The target was the probable cyclic pyranopterin monophosphate synthase.

Target sequence: MTDGEKDTAHHAADAAATEDLTHTTGEGEVQMVDVGGKPDSKRRAVATGRIRLRPSTVEAIRADDVDKGDVLATARIGAVQAVKHTWETIPMCHQIPITNVETDIDLADDTATLTVAVETTGTTGCEMEALQGVTTGLTVVWDMVKAAEKDEDGQYPEARIEDVRVVEKQKVRVDRD

Starting minibinder sequence: HSKAFNELARAYDKQYLSLKKRKDKKRESGDFEKAKEIFQQMDALIDEAYDDLVWVKEQDAKQ

Predicted complex (target, then binder):
Amino acid sequence: MTDGEKDTAHHAADAAATEDLTHTTGEGEVQMVDVGGKPDSKRRAVATGRIRLRPSTVEAIRADDVDKGDVLATARIGAVQAVKHTWETIPMCHQIPITNVETDIDLADDTATLTVAVETTGTTGCEMEALQGVTTGLTVVWDMVKAAEKDEDGQYPEARIEDVRVVEKQKVRVDRD
Amino acid sequence: HSKAFNELARAYDKQYLSLKKRKDKKRESGDFEKAKEIFQQMDALIDEAYDDLVWVKEQDAKQ
Repeated sequence: MTDGEKDTAHHAADAAATEDLTHTTGEGEVQMVDVGGKPDSKRRAVATGRIRLRPSTVEAIRADDVDKGDVLATARIGAVQAVKHTWETIPMCHQIPITNVETDIDLADDTATLTVAVETTGTTGCEMEALQGVTTGLTVVWDMVKAAEKDEDGQYPEARIEDVRVVEKQKVRVDRD
Repeated sequence: HSKAFNELARAYDKQYLSLKKRKDKKRESGDFEKAKEIFQQMDALIDEAYDDLVWVKEQDAKQ
């Protein structure tokens, strides 16, 4: 029983596309500027960054101290949320169809390194989304450990987010397969 | 943050990582339709996790 869904739009979309191409001037003429939609592409971007902290703070994160919470779990949640909402915070970014997000957090002696990979389909890249995930995720780490990083004046003499960069961008046209 | 907040964050993260493992396996095997379905579940899970963590944080502040 049909419930008002748009699944029958498959046939209408196919017919419309065929008619449009047929009604242009046709033979060999290329209207590259007039093509309504560019072909979609699969796009991937990877960004990374790290937060530098006191070694004692990193050790507390590693030990999974209950009072400090699960810092890494919360950072991952915040990072993925930021990826999804980048269009709300960067004025020139449009909402894009995120198809995959990967996160990895690695602890060294005095750093936590967050790597965020984002995938989308469409006509624009997703490196801004990956960057937002990294910066927000590392800011969540900072917020959750801020008591351990403050000095007696309430300042952060050692904590810093550093080396935030795009490390990979890939574009693959969807019709290749 | 409170014990409730921490336990909830850990529980959501464990579920998220379990879904991610399944998604990654489907992508590796070339089943991109199934991987997309799993990612949609992960997407919905993140929305739920964020809202619940914010709610728990707000209740903790009232106590």

All structures and binding effects described here were predicted by computation, and none was measured.

## Variant 1: position 36

The first variant carried glutamate in place of Lys36, a residue in the binder's second helix that had no consistent contact with the target. It was predicted to bind more tightly than the starting design and became the baseline. Glu36 rested against target Thr99, and binder Tyr50 gained a contact with target Ile77. The added packing may explain the improvement, although the charge reversal could also have contributed.

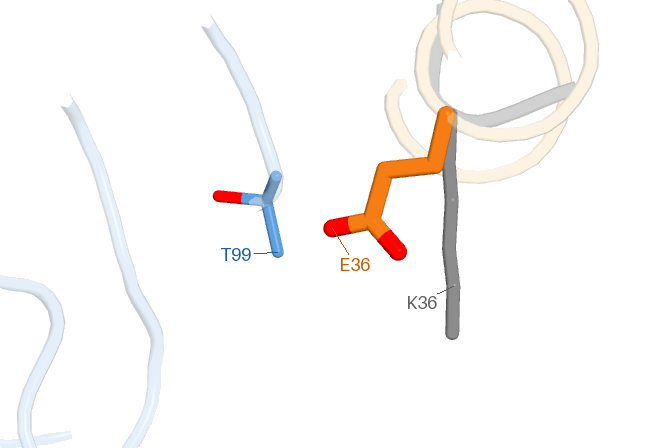
Glutamate (orange) in place of binder Lys36 (gray), with target Thr99 in blue. Throughout, dashed lines are the polar contacts of just the one model drawn; the discussion ignores those that don't recur across predictions.

## Variant 2: position 46

Tryptophan was introduced in place of Ile46, which lay in the second helix against target Ile77, Val80 and Gln81. Predicted binding was weaker, so isoleucine was retained. Trp46 still met Ile77 and Val80 but exchanged Gln81 for target Arg76. Binder Tyr16, Asp43 and Ala49 lost packing contacts, while binder Leu53 reached Ile77 and binder Asn6 formed a hydrogen bond to the backbone of target Lys68. The indole ring was probably too bulky for this hydrophobic patch and disturbed its neighbours.

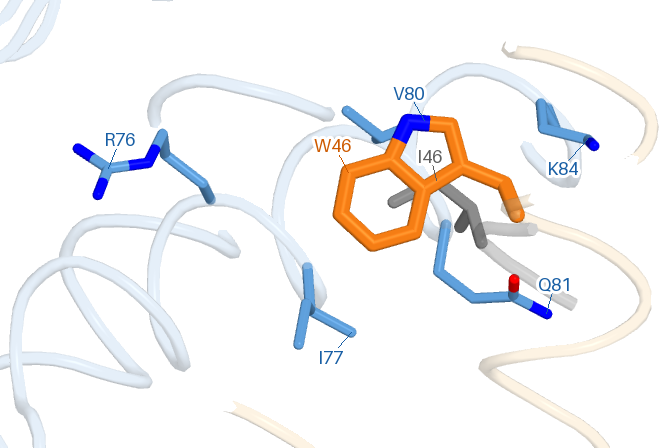
Tryptophan in place of binder Ile46, with target Arg76, Ile77, Val80, Gln81 and Lys84.

## Variant 3: position 13

In the binder's first helix, Asp13 touched target Ala73 and formed a salt bridge with target Arg76. With tryptophan in place of Asp13, the design was predicted to bind far worse, and the mutation was discarded. Trp13 lay against Ala73, Arg76 and Ile77 of the target, but the binder shifted, separating its Tyr16 from Arg76 and its Arg27 from target Glu119. The new packing apparently could not compensate for losing the charge pair with Arg76.

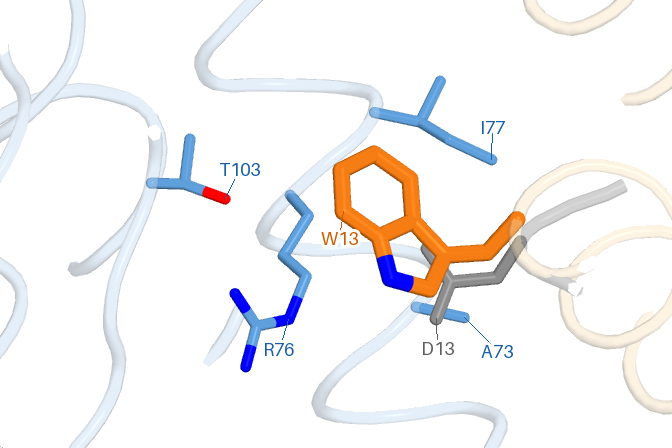
Tryptophan in place of binder Asp13, with target Ala73, Arg76, Ile77 and Thr103.

## Variant 4: position 27

This variant had aspartate in place of Arg27, a first-helix residue that paired with target Glu119 while lying near the like charge of target Lys42. Predicted binding was essentially unchanged, and the baseline kept arginine. Asp27 made no lasting contact with the target. Among other rearrangements, binder Lys23 moved its hydrogen bond from target Asn100 to the backbone of Thr99, and binder Glu36 left Thr99. The lost salt bridge may have been worth little because repulsion from Lys42 had offset it.

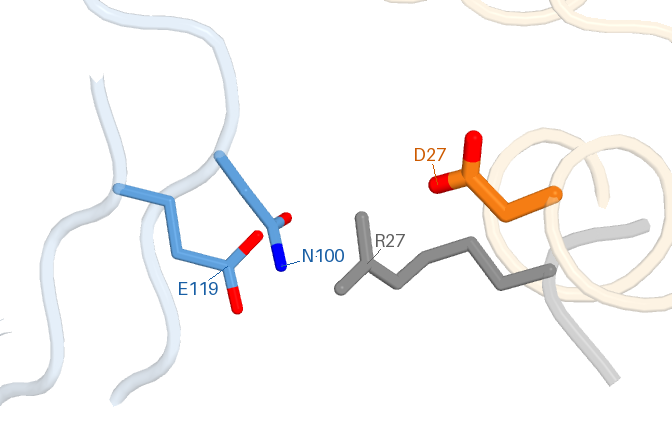
Aspartate in place of binder Arg27, with target Asn100 and Glu119.

## Variant 5: position 47

Proline was tested in place of Asp47, which formed a salt bridge from the second helix to target Lys84. The variant was predicted to bind much more weakly and was not kept. Pro47 only grazed target Gln81 and Lys84, and binder Tyr50 lost its contact with target Ile77. Removal of the salt bridge was a likely cause. Proline, which lacks the backbone amide hydrogen used in helical hydrogen bonding, may also have strained the helix.

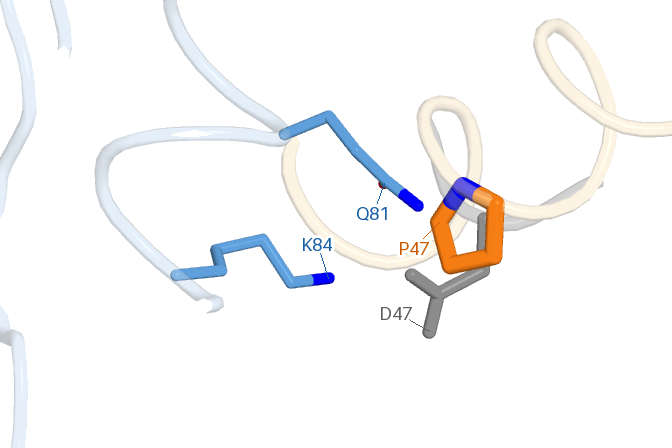
Proline in place of binder Asp47, with target Gln81 and Lys84.

## Variant 6: position 50

One turn further along the second helix, histidine was put in place of Tyr50, whose side chain lay against target Ile77 and Gln81. The design was predicted to bind worse, and tyrosine stayed. His50 kept the contact with Gln81 but not that with Ile77, suggesting that the smaller, more polar ring covered the hydrophobic surface less well.

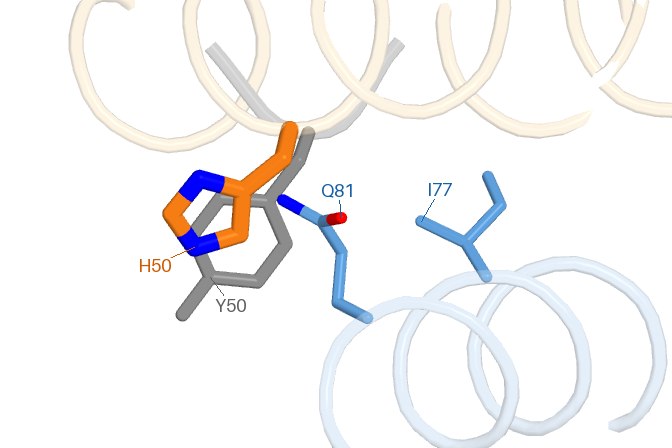
Histidine in place of binder Tyr50, with target Ile77 and Gln81.

## Variant 7: position 23

The next mutation put phenylalanine in place of Lys23, a first-helix residue hydrogen-bonded to target Asn100. Tighter binding was predicted, and Phe23 joined Glu36 in the baseline. The ring leaned on Asn100, while binder Lys20 took over hydrogen bonding to that residue. Binder Phe5 and Tyr16 also gained contacts with target Met144 and Val80, respectively, and binder Asp24 no longer sat near the like charge of target Glu102. Adding aromatic packing while Asn100 kept a polar partner plausibly outweighed the contacts lost by binder Glu36 and Phe39 with target Thr99 and Val101.

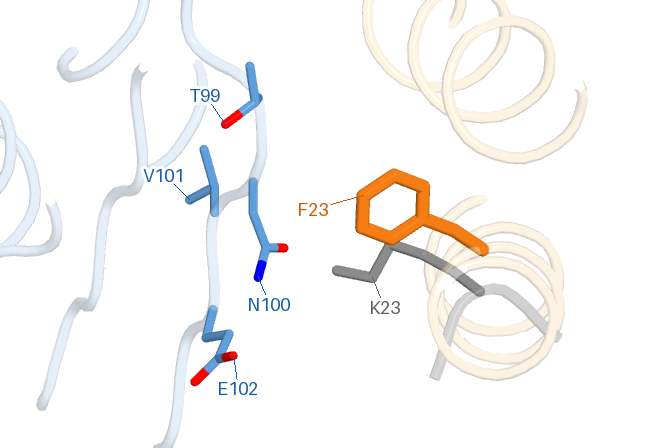
Phenylalanine in place of binder Lys23, with target Thr99, Asn100, Val101 and Glu102.

## Variant 8: position 13

Valine was introduced in place of Asp13, which in this baseline lay against target Ala73 and Arg76 and formed a salt bridge with the latter. Predicted binding was far weaker, so aspartate remained. Val13 touched target Ala73 and Ile77 but not Arg76. Binder Tyr16 came away from target Arg76 and Val80, and binder Phe5 from target Met144. Because a small and a large hydrophobic residue had both fared poorly here, the missing negative charge seemed a better explanation than size.

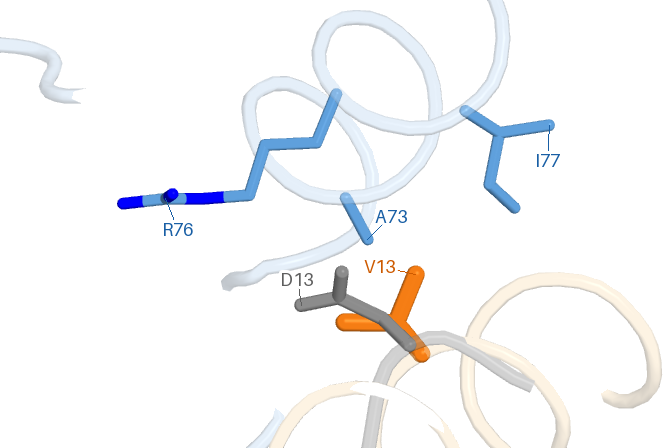
Valine in place of binder Asp13, with target Ala73, Arg76 and Ile77.

## Variant 9: position 47

This variant carried isoleucine in place of Asp47, a second-helix salt-bridge partner of target Lys84. It was predicted to bind much worse than the baseline and was set aside. Ile47 made only marginal contact with target Gln81, and the backbone hydrogen bond between binder Asp43 and Lys84 disappeared. A large penalty thus arose even without proline, pointing to the lost charge pair as the shared cause.

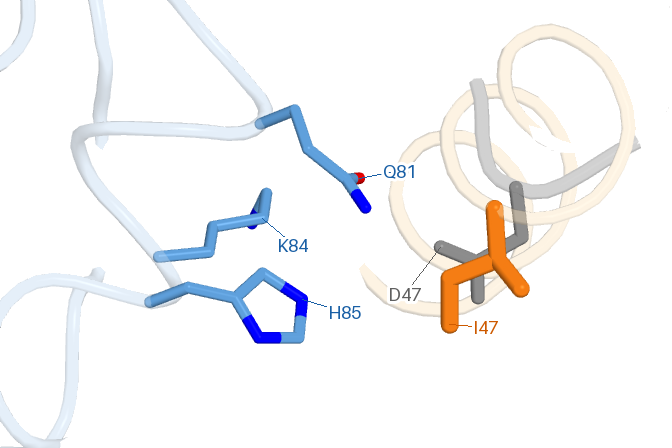
Isoleucine in place of binder Asp47, with target Gln81, Lys84 and His85.

## Variant 10: position 16

Tyr16 of the binder's first helix rested on target Arg76 and Val80. Glycine in place of Tyr16 gave a variant predicted to bind more weakly, which was not carried forward. Gly16 had no persistent target contact, and binder Phe5, Leu17 and Arg27 also lost packing. Near target Glu102, binder Lys20 gained a salt bridge, but binder Asp24 brought a like charge close. Removing the ring probably left a gap in the interface, and glycine may also have loosened the helix.

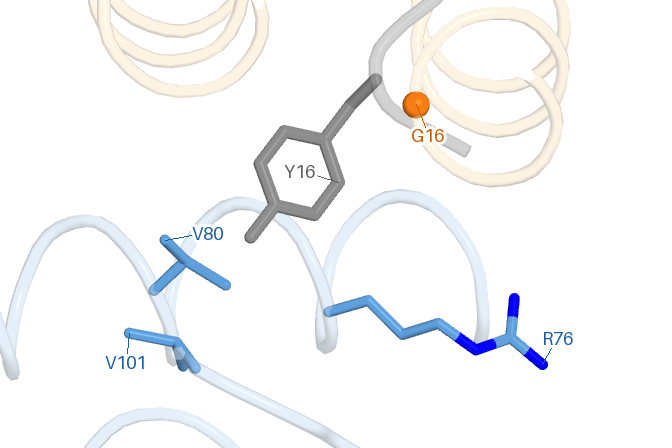
Glycine in place of binder Tyr16, with target Arg76, Val80 and Val101.

## Variant 11: position 1

Alanine was tested in place of His1, which touched target Met144 from the binder's N-terminal loop. The design was predicted to bind better and became the baseline, now carrying Ala1, Phe23 and Glu36. Ala1 still touched Met144, and the binder shifted on the target. A small nonpolar side chain may suit the neighbouring methionine, but the contacts did not account for the gain.

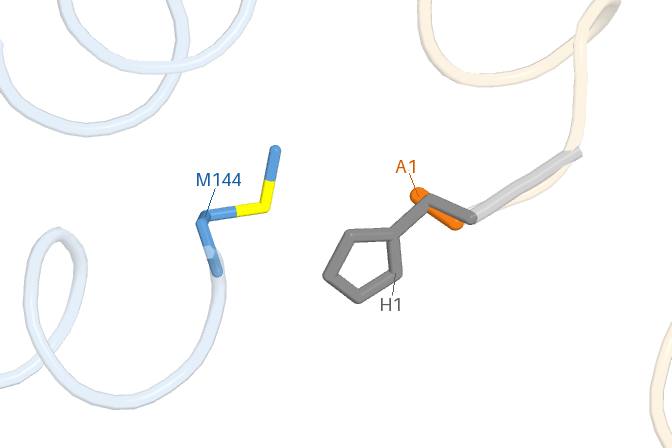
Alanine in place of binder His1, with target Met144 and the previous binder superimposed on the new pose.

## Variant 12: position 57

Late in the second helix, arginine was put in place of Lys57, which had no regular contact with the target. The variant was predicted to bind about as well as the baseline and was not adopted. Arg57 also stayed clear of the target, so this charge-preserving exchange probably had little to act on.

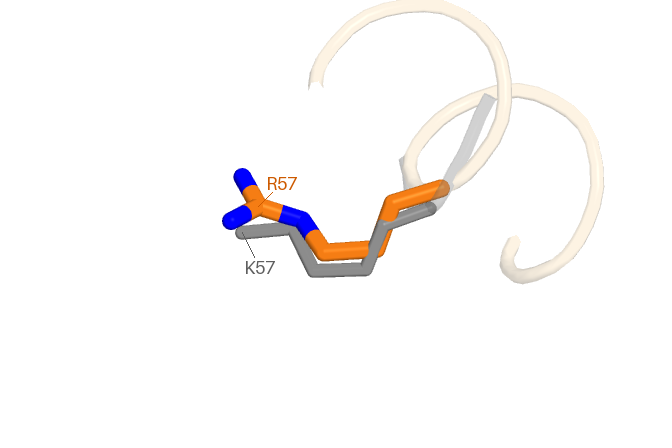
Arginine in place of binder Lys57, with no target residue near enough to show.

## Variant 13: position 33

Alanine was introduced in place of Glu33, an early second-helix residue without a stable partner on the target. No appreciable change in binding was predicted, and glutamate was retained. Ala33 likewise found no partner, suggesting that the interface did not depend on this charge.

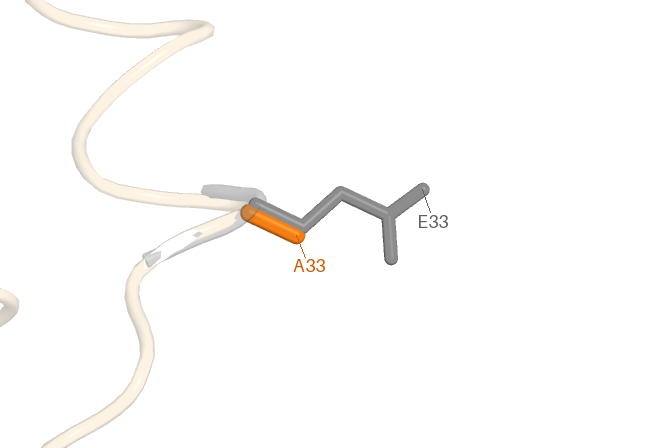
Alanine in place of binder Glu33, with no target residue in range.

## Variant 14: position 26

This variant had alanine in place of Lys26, which lay in the first helix and did not consistently touch the target. Predicted binding stayed about the same, leaving the baseline as it was. Ala26 also remained outside the interface, although the binder shifted and a salt bridge between its Arg10 and target Asp70 was lost. That pair therefore seemed less important than those made by binder Asp13 and Asp47.

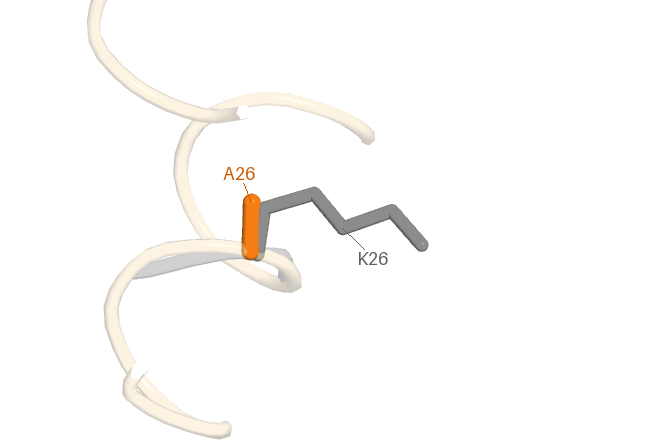
Alanine in place of binder Lys26, with no target residue close enough to draw.

## Variant 15: position 7

Aspartate was tested in place of Glu7, a first-helix residue with no sustained target contact. The variant and the baseline were predicted to bind similarly, and the mutation was not kept. The binder's placement changed, but Asp7 did not engage the target either. Shortening an acidic side chain outside the interface apparently mattered little.

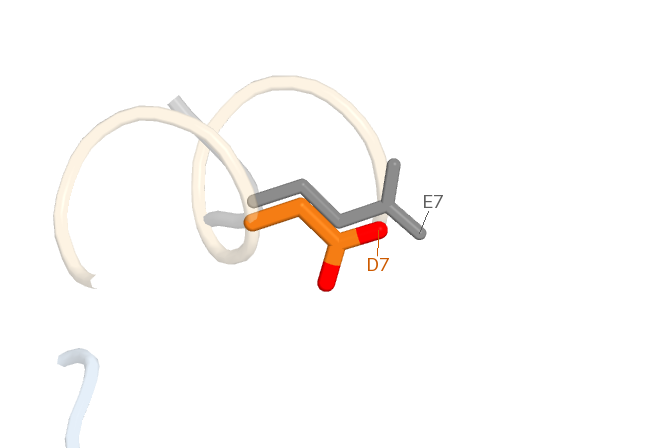
Aspartate in place of binder Glu7, with no target residue nearby.

## Variant 16: position 20

In the binder's first helix, Lys20 formed a hydrogen bond with target Asn100 and lay against target Glu102. With glutamine in place of Lys20, the design was predicted to bind worse, so lysine was kept. Gln20 traded both contacts for a hydrogen bond to the backbone of target Val101, and binder Arg10 lost its packing against target Asp70. Lysine's longer reach and positive charge probably suited the surface around Asn100 and the acidic Glu102 better than a neutral amide did.

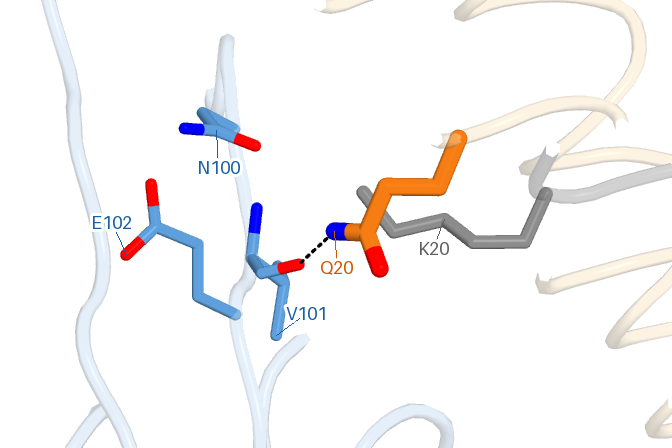
Glutamine in place of binder Lys20, with target Asn100, Val101 and Glu102.

## Variant 17: position 60

Glutamate was put in place of Asp60, which sat near the end of the second helix without a lasting target contact. Binding was predicted to be much the same, and the baseline stood. Glu60 did not engage the target either, so the extra methylene group presumably added nothing to the interface.

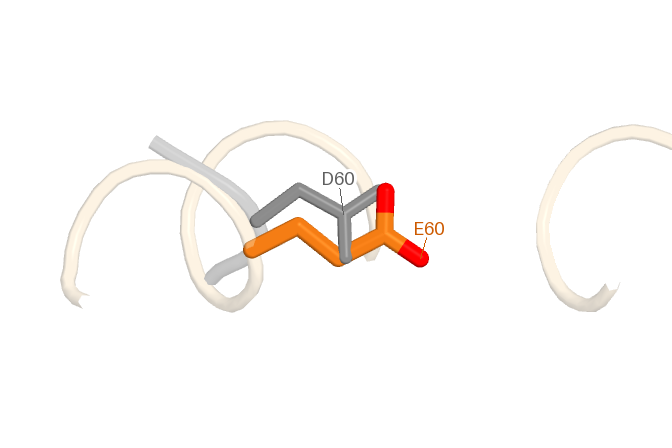
Glutamate in place of binder Asp60, with no target residue near enough to show.

## Final design and target preferences

The best design carried alanine in place of His1, phenylalanine in place of Lys23 and glutamate in place of Lys36. It was predicted to bind far more tightly than the starting design, and its interface was modelled with confidence.

Final sequence: ASKAFNELARAYDKQYLSLKKRFDKKRESGDFEKAEEIFQQMDALIDEAYDDLVWVKEQDAKQ

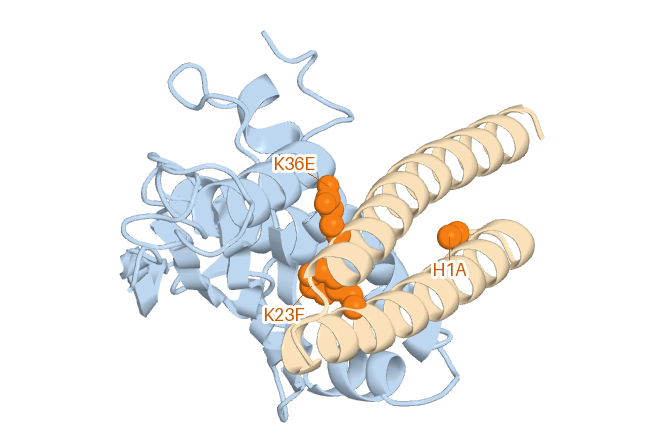
The final complex, with the target in pale blue, the binder in pale orange and the side chains that differ from the starting design as orange spheres.

The predictions most strongly favored aspartate at binder positions 13 and 47, opposite target Arg76 and Lys84. Between these charge pairs, they favored hydrophobic packing on target Ile77, Val80 and their neighbours, with isoleucine preferred to tryptophan at binder position 46, tyrosine to glycine at 16, and tyrosine to histidine at 50. Along the target strand from Thr99 to Glu102, they favored phenylalanine at binder position 23 beside a long, positively charged hydrogen-bond donor, lysine, at 20. Alanine at position 1 and glutamate at 36 also helped, though for less clear reasons, and the contact made by Glu36 did not persist in the final design.

The mutations tried at binder positions 7, 26, 33, 57 and 60, all outside the interface, made little predicted difference, as did charge reversal at 27. The changes to avoid, according to the predictions, were nonpolar residues or proline at the key aspartates, excess bulk at 46, loss of the tyrosine side chain at 16 or 50, and a neutral amide at 20.